Target, a response regulator from Halobacteria: MTAPETDETILVADDDEEIREVIRFKLQSEASVVTAADGHECWEYLQSHREDPPSVLVLDVMMPRMNGRQVLERVRDDEAFDAMAVVVLTSIGRSDQVVEALETGATDYMNKPFSPDELLARIRRARG

Starting binder, a nanobody numbered sequentially along its chain: EVQLVESGGGLVQAGGSLRLSCVASGITVSTSLLAWYRQPPGNERDWVATIYRSLIQIADSVKGRFTVSRDNAKNTLYLQMNSLEPEDTATYYCWDDFNKIWGQGTLVTVSS

Here is the predicted structure of the unmutated complex.
């Protein structure tokens, strides 16, 4: 099966440019990948695409100044994004953040550091 | 043609150190998404480390003992393995994620 020509969008929100590039590279053969460098860009993208939202949001909740927790809350309070999977990125050993994210409605979580294969597997599972 | 050639494996006693090399051709290591994996005898390949530009990610199981680096002039990726344990016994592979190419592997055996 050939890679799809972009009938599916994955949004990646992380303030680390190199993390965004790695995730884009791993996923670009399977979906259109859009990146956001902070929570503001992430939320603005989502609001402008309410009628065609991403199928998956990869959301880093661990970095200072990116308010990923608030983005997750807003997403789960908005019916437009009910079908969108949210995979949160967190640090190893932060079980409190994992529990909080899952209770808020995250679909899955992934630790940083992450293997490229784990990233892809979790995204594929989250899509459905 | 992309090729990755690992070397530096061997027999070492527990507590010892080895440095593995992965010499690349057909790609530029400084701008490639490269990784180290290992395959313990009778098991699946496990991720060890990833390097992409300035981003370095190391598996938690070897964090603090293994480091990854590269020499751009030699187009070579390195894995420095310290405080080796018998559980580190495996064939170690270099992986180029852009081209989906494995090296041939280099065997590391850690004796107790």
């Amino acid at each position: 099966m050939t890679a799809p020509e972009t009938d599916e969008t994955i949004l990646v929100a992380d303030d680390d440019e190199e993390i965004r590039e790695v995730i884009r590279f791993k996923l670009q053969s399977e979906a259109s990948v859009v990146t956001a460098a902070d929570g503001h860009e992430c939320w603005e993208y989502l609001q402008s695409h309410r009628e065609d939202p991403p199928s998956v949001l990869v959301l880093d909740v661990m970095m200072p100044r990116m308010n990923g927790r608030q983005v997750l809350e807003r997403v789960r309070d908005d019916e437009a994004f009910d079908a969108m999977a949210v995979v949160v990125l967190t640090s190893i050993g932060r079980s409190d953040q994992v529990v909080e994210a899952l209770e808020t409605g995250a679909t899955d979580y992934m630790n940083k550091p992450f293997s490229p294969d784990e990233l892809l597997a979790r995204i594929r599972r989250a899509r459905g | 043609e992309v090729q990755l050639v690992e070397s530096g494996g061997g027999l070492v006693q527990a507590g010892g150190s080895l440095r593995l090399s992965c010499v690349a051709s057909g790609i530029t290591v400084s701008t490639s998404l490269l990784a180290w994996y290992r395959q313990p005898p009778g098991n699946e390949r496990d991720w060890v480390a990833t390097i992409y530009r300035s981003l370095i990610q190391i598996a938690d199981s070897v964090k603090g003992r293994f480091t990854v680096s590269r020499d751009n002039a030699k187009n070579t990726l390195y894995l420095q393995m310290n405080s080796l344990e018998p559980e580190d016994t495996a064939t170690y592979y270099c992986w180029d994620d852009f081209n989906k190419i494995w090296g041939q592997g280099t065997l590391v055996t850690v004796s107790s």

All structures and binding outcomes described here were computed, not measured.

## Step 1: Positions 53 and 57

Changing the binder's arginine 53 to alanine and glutamine 57 to leucine was predicted to leave it a much weaker binder. In the starting design, the first parent, Arg53 formed salt bridges with target Glu18 and Glu21, while Gln57 hydrogen-bonded to the backbone of target Phe114. Neither new side chain could make those bonds, and the variant had no reliable placement on the target. The parent was kept.

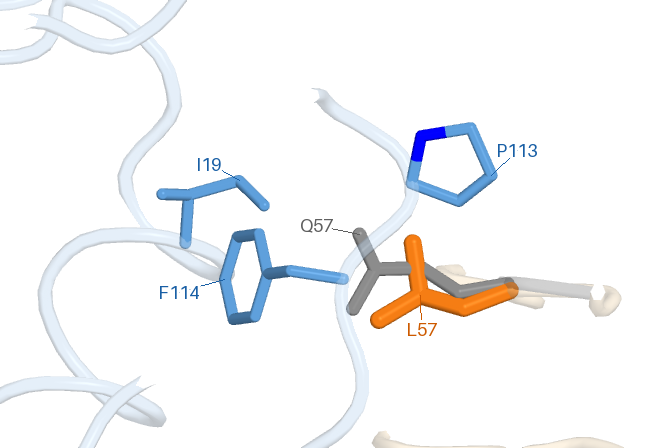
Glutamine 57 (gray) to leucine (orange), with the variant laid onto the parent's pose, near target Ile19, Pro113 and Phe114 (blue). Only one of the repeated predictions is pictured each time, with dashes for its possible hydrogen bonds; only those that persist from model to model count as bonds in the text.

## Step 2: Position 55

The predicted effect on affinity of leucine 55 to isoleucine was strongly detrimental. Leu55, in the binder's CDR2 loop, rested against target Glu18 and Ile19 and made a backbone hydrogen bond to Glu18. Isoleucine gave no dependable complex, perhaps because it branches closer to the backbone, and was dropped.

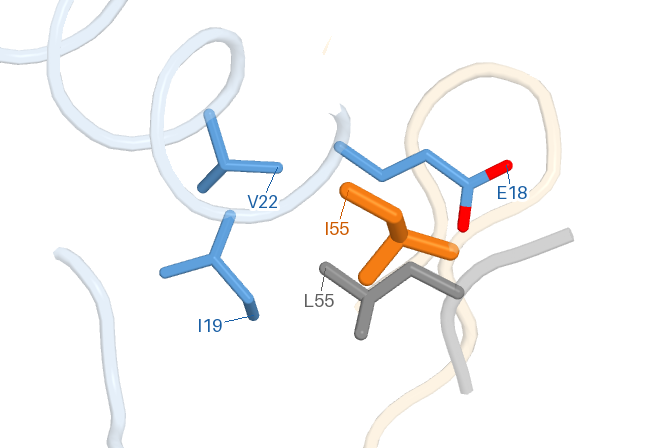
Leucine 55 to isoleucine, beside target Glu18, Ile19 and Val22.

## Step 3: Position 55

Changing leucine 55 to valine made the modelled nanobody bind much worse, and its position on the target became uncertain. Valine shares isoleucine's early branch and is shorter, suggesting that the surface at target Glu18 and Ile19 called for leucine's shape as well as its hydrophobicity. Leucine stayed.

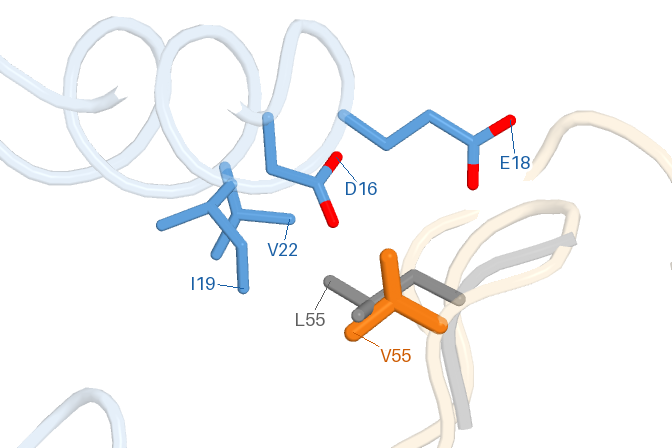
Leucine 55 to valine, beside target Asp16, Glu18, Ile19 and Val22.

## Step 4: Position 54

Switching serine 54 to valine was expected to leave a far weaker binder. The parent's Ser54 held target Glu18 through both backbone and side-chain hydrogen bonds. Valine has no hydroxyl to offer a carboxylate, which may explain why no convincing complex emerged. Serine was retained.

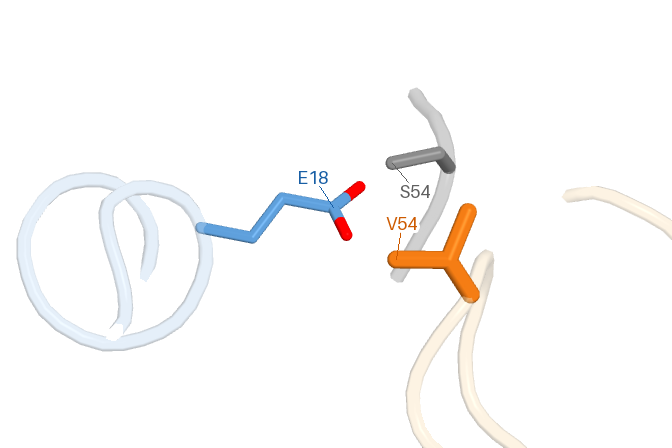
Serine 54 to valine, next to target Glu18.

## Step 5: Position 97

The computed effect on affinity of aspartate 97 to glutamate was beneficial. Asp97, in the binder's CDR3, had formed a salt bridge with target Lys26, whereas the longer Glu97 only grazed target Phe25 and Lys26. Elsewhere, binder Trp47 lost contact with target Pro113, and binder Lys100 no longer sat near the like charge of Lys26. Reduced repulsion may have helped, but the contacts did not clearly explain the gain. This variant became the parent.

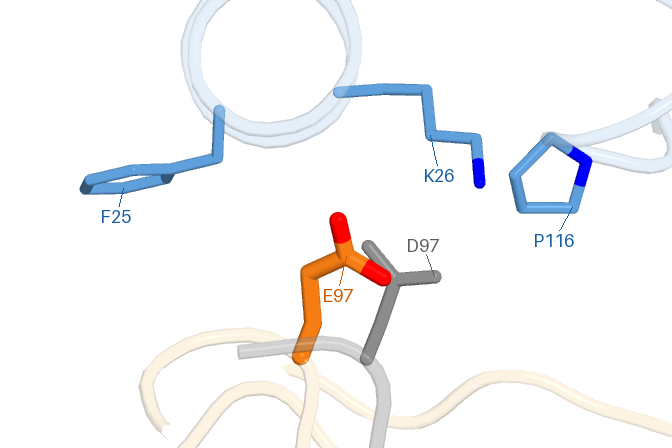
Aspartate 97 to glutamate, near target Phe25, Lys26 and Pro116.

## Step 6: Position 57

Changing glutamine 57 to leucine was predicted to make the nanobody bind worse. Gln57, in CDR2, lay against target Pro113 and Phe114 and hydrogen-bonded to the latter's backbone. Leucine kept only the Pro113 contact. Binder Glu97 gained a salt bridge with target Lys26, apparently too little to offset losing Phe114, and the parent stood.

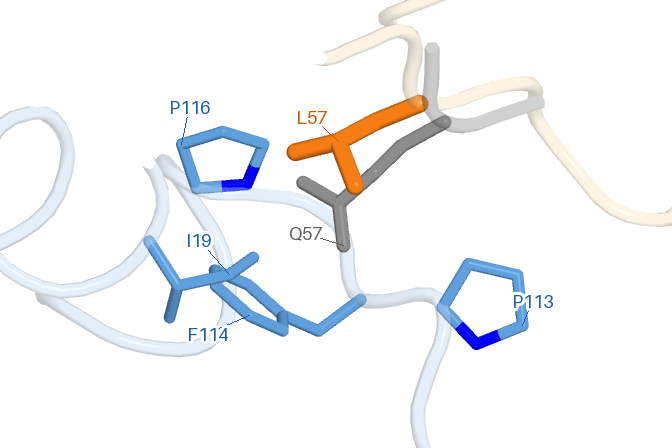
Glutamine 57 to leucine, among target Ile19, Pro113, Phe114 and Pro116.

## Step 7: Positions 54 and 57

Pairing serine 54 to histidine with glutamine 57 to leucine left a weaker predicted binder. His54 preserved both hydrogen bonds to target Glu18. Leu57 again lost target Phe114, while binder Glu97 again bridged to target Lys26. The leucine alone could have accounted for the decline, and neither replacement was kept.

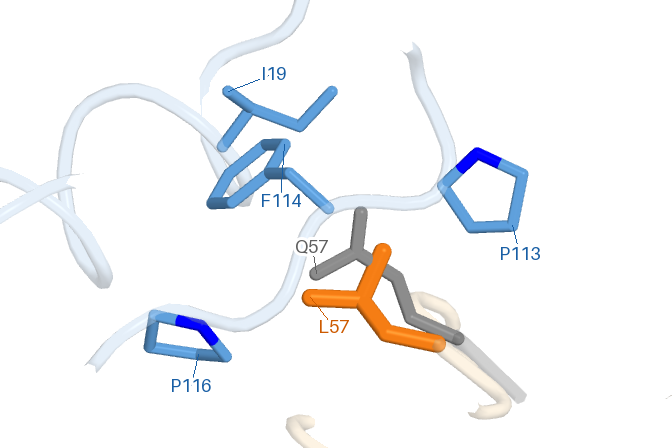
Glutamine 57 to leucine, with target Ile19, Pro113, Phe114 and Pro116.

## Step 8: Position 55

The modelled effect on affinity of leucine 55 to isoleucine, now in the Glu97 parent, was again severely detrimental. Leucine's contacts with target Glu18 and Ile19 gave way to an unsettled binding position. The improvement in CDR3 evidently could not rescue this replacement, which was discarded.

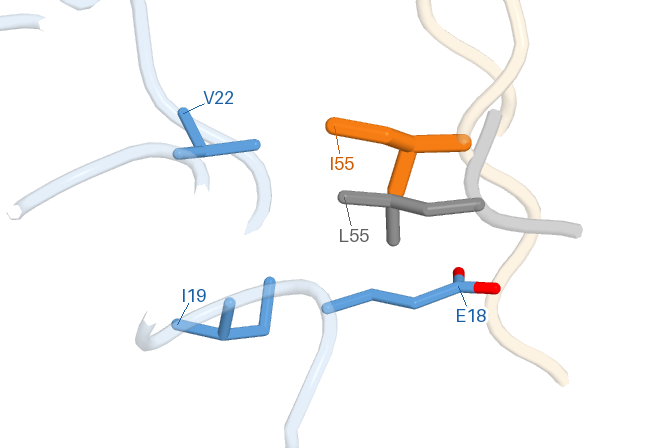
Leucine 55 to isoleucine, near target Glu18, Ile19 and Val22.

## Step 9: Positions 52 and 54

Together, tyrosine 52 to phenylalanine and serine 54 to glutamine were computed to make the nanobody bind far worse. Phe52 still lay against target Glu18, Glu21 and Val22 but lacked tyrosine's hydrogen bond to Glu21. Gln54 kept only the backbone bond to Glu18. CDR2 thus lost two hydrogen bonds to the acidic face of this helix, and either loss could have mattered. The parent was unchanged.

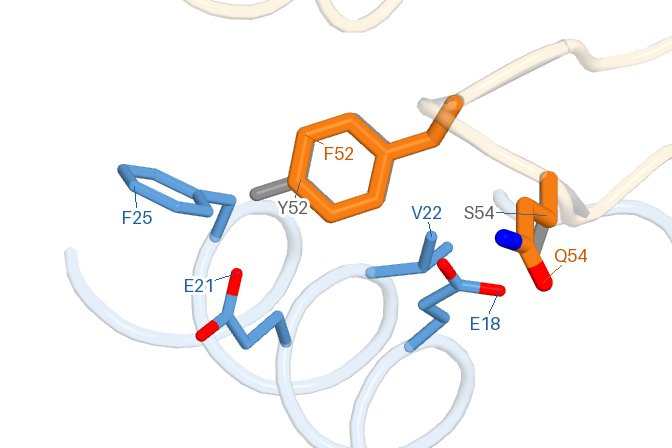
Tyrosine 52 to phenylalanine and serine 54 to glutamine, facing target Glu18, Glu21, Val22 and Phe25.

## Step 10: Positions 55 and 57

Changing leucine 55 to tyrosine and glutamine 57 to aspartate was expected to leave a much weaker binder. The parent's residues touched target Glu18, Ile19, Pro113 and Phe114, but the variant could not be placed with confidence and was set aside. Tyrosine may have been too bulky, or aspartate too short and charged for the nonpolar patch at Pro113 and Phe114.

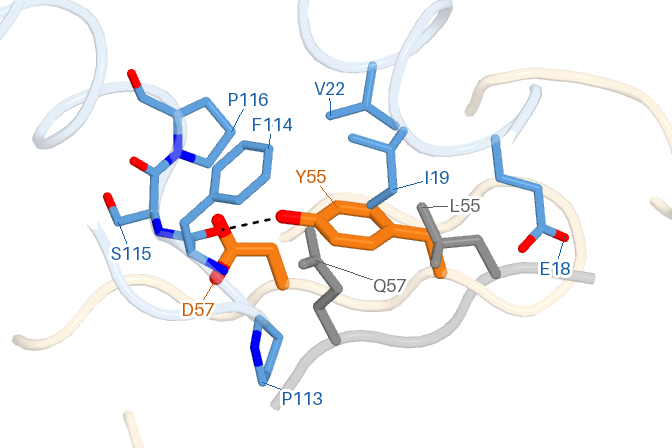
Leucine 55 to tyrosine and glutamine 57 to aspartate, near target Glu18, Ile19, Pro113 and Phe114.

## Step 11: Position 54

For serine 54 to isoleucine, the predicted effect on affinity was strongly detrimental, and no reliable complex formed. Like valine, isoleucine put a branched hydrocarbon where serine had hydrogen-bonded to target Glu18, probably a poor match for that charge. Serine stayed.

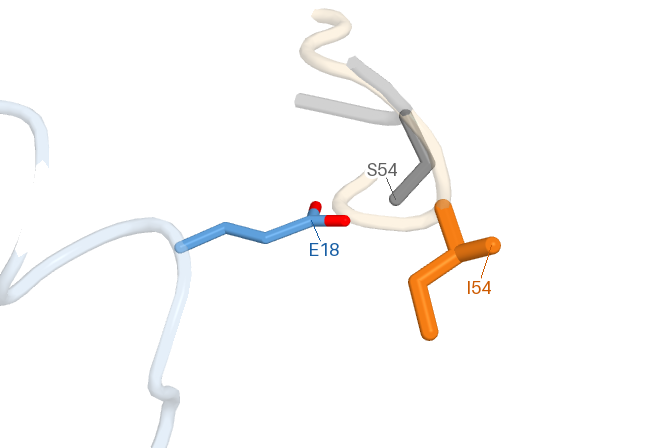
Serine 54 to isoleucine, next to target Glu18.

## Step 12: Positions 32 and 97

Changing serine 32 to alanine and glutamate 97 to alanine made the modelled nanobody bind much worse. Ser32, in CDR1, had no consistent target contact, and Glu97 only brushed target Phe25 and Lys26. Such sparse contacts did not explain why the variant lacked a well-defined binding position. Neither alanine was carried forward.

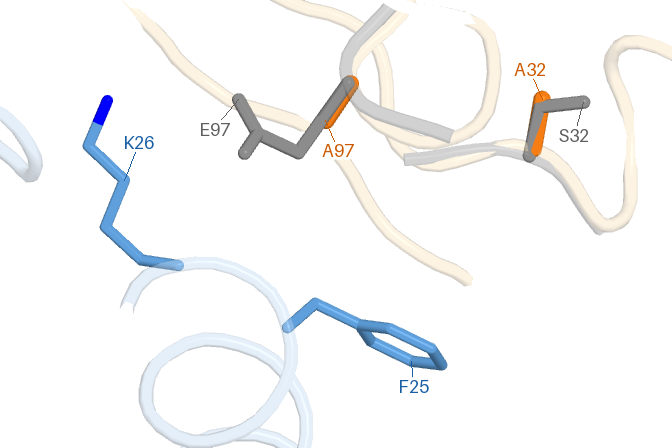
Serine 32 to alanine and glutamate 97 to alanine, with the variant laid onto the parent's pose, showing target Phe25 and Lys26.

## Step 13: Position 57

Switching glutamine 57 to methionine was predicted to leave a stronger binder. Met57 gave up the hydrogen bond to the target backbone but, unlike leucine, stayed against both target Pro113 and Phe114. A long, flexible side chain reaching both nonpolar residues therefore seemed to matter more than that bond. This variant, carrying Met57 and Glu97, became the parent.

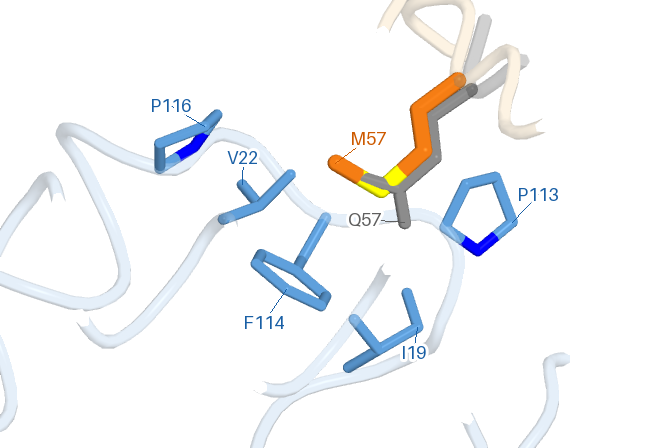
Glutamine 57 to methionine, among target Ile19, Val22, Pro113, Phe114 and Pro116.

## Step 14: Position 57

The expected effect on affinity of methionine 57 to valine was severely detrimental. The short valine touched target Pro113 but lost Phe114, supporting the inference that hydrophobicity without reach was insufficient here. Methionine was retained.

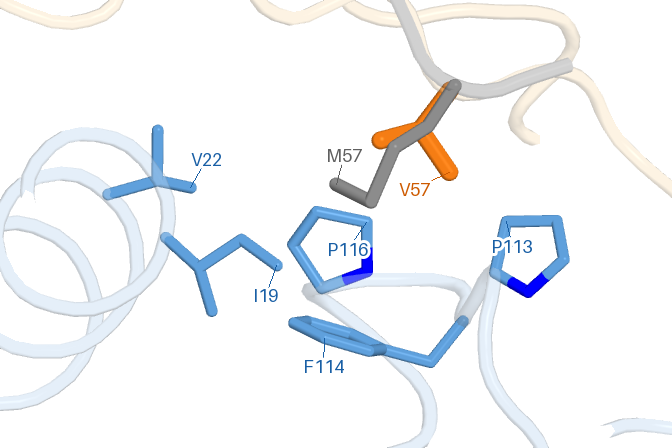
Methionine 57 to valine, among target Ile19, Val22, Pro113, Phe114 and Pro116.

## Step 15: Positions 54 and 97

Combining serine 54 to valine with glutamate 97 to aspartate was computed to make the nanobody bind worse. Val54 touched target Glu18 without hydrogen bonding, and binder Leu55 also lost its backbone bond to that residue. Asp97 regained the salt bridge with target Lys26 but lay near the like charge of target Asp117. Binder Lys100 again approached Lys26, and binder Met57 added contact with target Pro116. Lost bonds and repulsion plausibly outweighed the gains, and the parent stood.

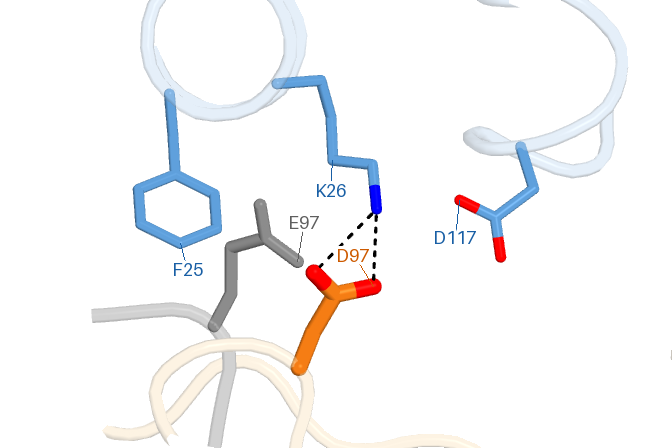
Glutamate 97 to aspartate, near target Phe25, Lys26 and Asp117.

## Step 16: Positions 53 and 58

Changing arginine 53 to glycine and isoleucine 58 to lysine, both in CDR2, left a far weaker predicted binder. Arginine's salt bridge with target Glu21 disappeared, as did binder Tyr52's hydrogen bond to it, and Gly53 only skimmed target Glu18. Residue 58 hardly reached target Pro113 before or after. The pair was dropped.

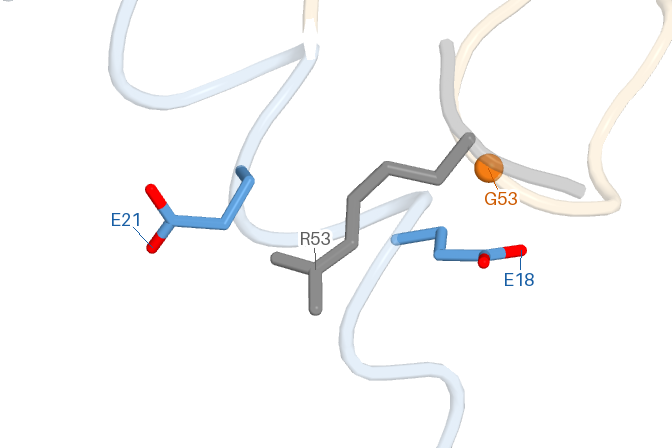
Arginine 53 to glycine, facing target Glu18 and Glu21.

## Step 17: Position 53

The modelled effect on affinity of arginine 53 to glycine alone was strongly detrimental. The same two interactions with target Glu21 vanished, so Lys58 was not needed for a large decline. Besides removing a positive charge beside two target glutamates, glycine may have loosened CDR2. Arginine stayed.

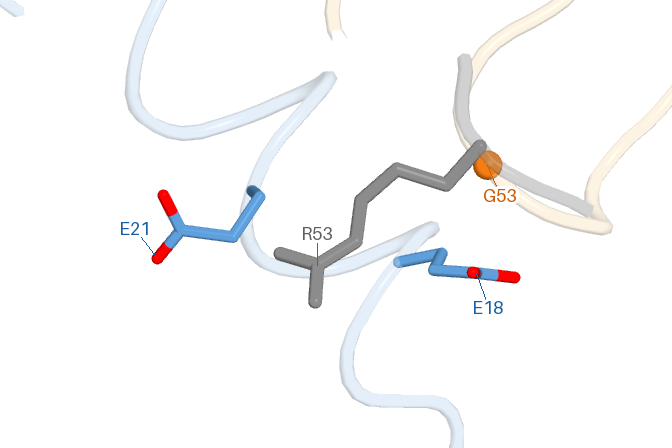
Arginine 53 to glycine, with target Glu18 and Glu21.

## Step 18: Positions 33 and 98

Together, leucine 33 to isoleucine and phenylalanine 98 to asparagine were predicted to make the nanobody bind better. Like their predecessors, Ile33 in CDR1 lay against target Val22 and Phe25, and Asn98 in CDR3 against Phe25. Binder Tyr52 and Arg53 lost their bonds to target Glu21, so the contacts did not explain the gain, and neither replacement could be credited alone. The result also suggested that glycine at position 53 had cost more than those two bonds. This variant became the parent.

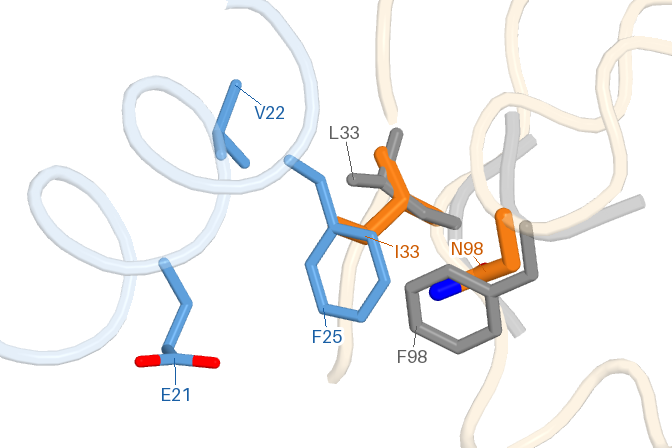
Leucine 33 to isoleucine and phenylalanine 98 to asparagine, near target Glu21, Val22 and Phe25.

## Step 19: Positions 52 and 98

Changing tyrosine 52 to serine and asparagine 98 to histidine was expected to leave a much weaker binder, with no dependable placement. Tyr52 had covered target Glu18, Glu21 and Val22, a span probably beyond serine, although histidine might also have disturbed the contact with target Phe25. The parent was kept.

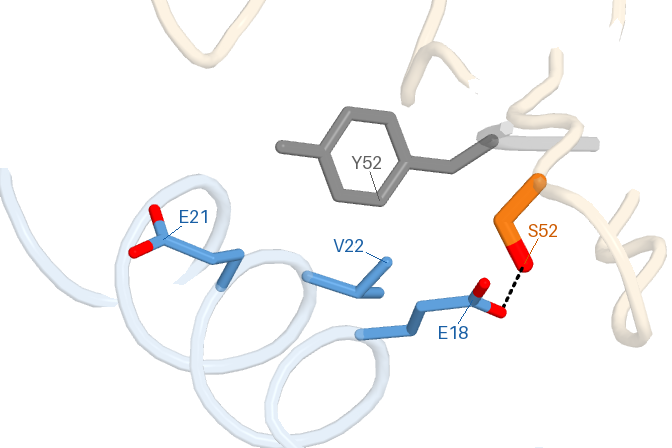
Tyrosine 52 to serine, facing target Glu18, Glu21 and Val22.

## The resulting design

The best design came from step 18 and was predicted to bind far better than the start, in a confidently modelled complex. It carried leucine 33 to isoleucine, glutamine 57 to methionine, aspartate 97 to glutamate and phenylalanine 98 to asparagine.

Final sequence: EVQLVESGGGLVQAGGSLRLSCVASGITVSTSILAWYRQPPGNERDWVATIYRSLIMIADSVKGRFTVSRDNAKNTLYLQMNSLEPEDTATYYCWDENNKIWGQGTLVTVSS

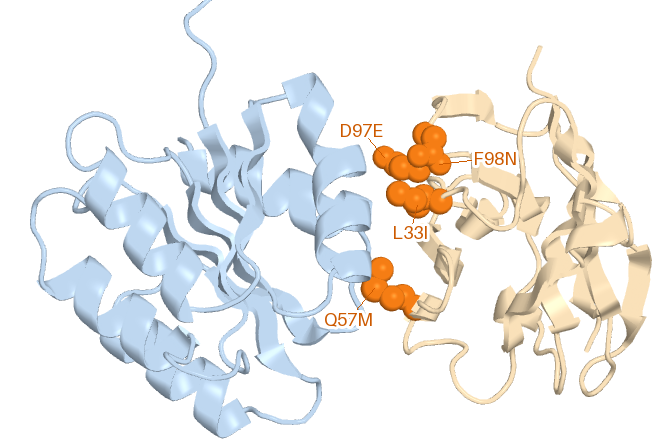
The final complex, with the target pale blue, the binder pale orange and side chains that differ from the start as orange spheres.

## What the predictions favored

Along the target helix from Glu18 to Lys26, the predictions favored a binder with a small hydrogen-bonding serine at 54 and leucine at 55, both holding Glu18, and a broad tyrosine at 52. Arginine was preferred to glycine at 53, even though its salt bridges did not persist. Binder Ile33 and Asn98, supported only as a pair, covered target Val22 and Phe25. Glutamate was preferred to aspartate at 97, where a salt bridge to target Lys26 was no guarantee of improvement.

At target Pro113 and Phe114, the predictions favored a long, flexible side chain at binder position 57, with methionine the best tried. Two framework aromatics, never varied, extended this side of the interface: Trp47 lay across target Phe114 to Pro116, and Tyr37 hydrogen-bonded to target Asp117.

The binder choices to avoid, according to the predictions, were valine or isoleucine at 54 and 55, glycine at 53, and side chains at 57 too short to reach target Phe114. Removing the hydroxyl or ring of binder Tyr52 was also disfavored, though it was tested only alongside other replacements.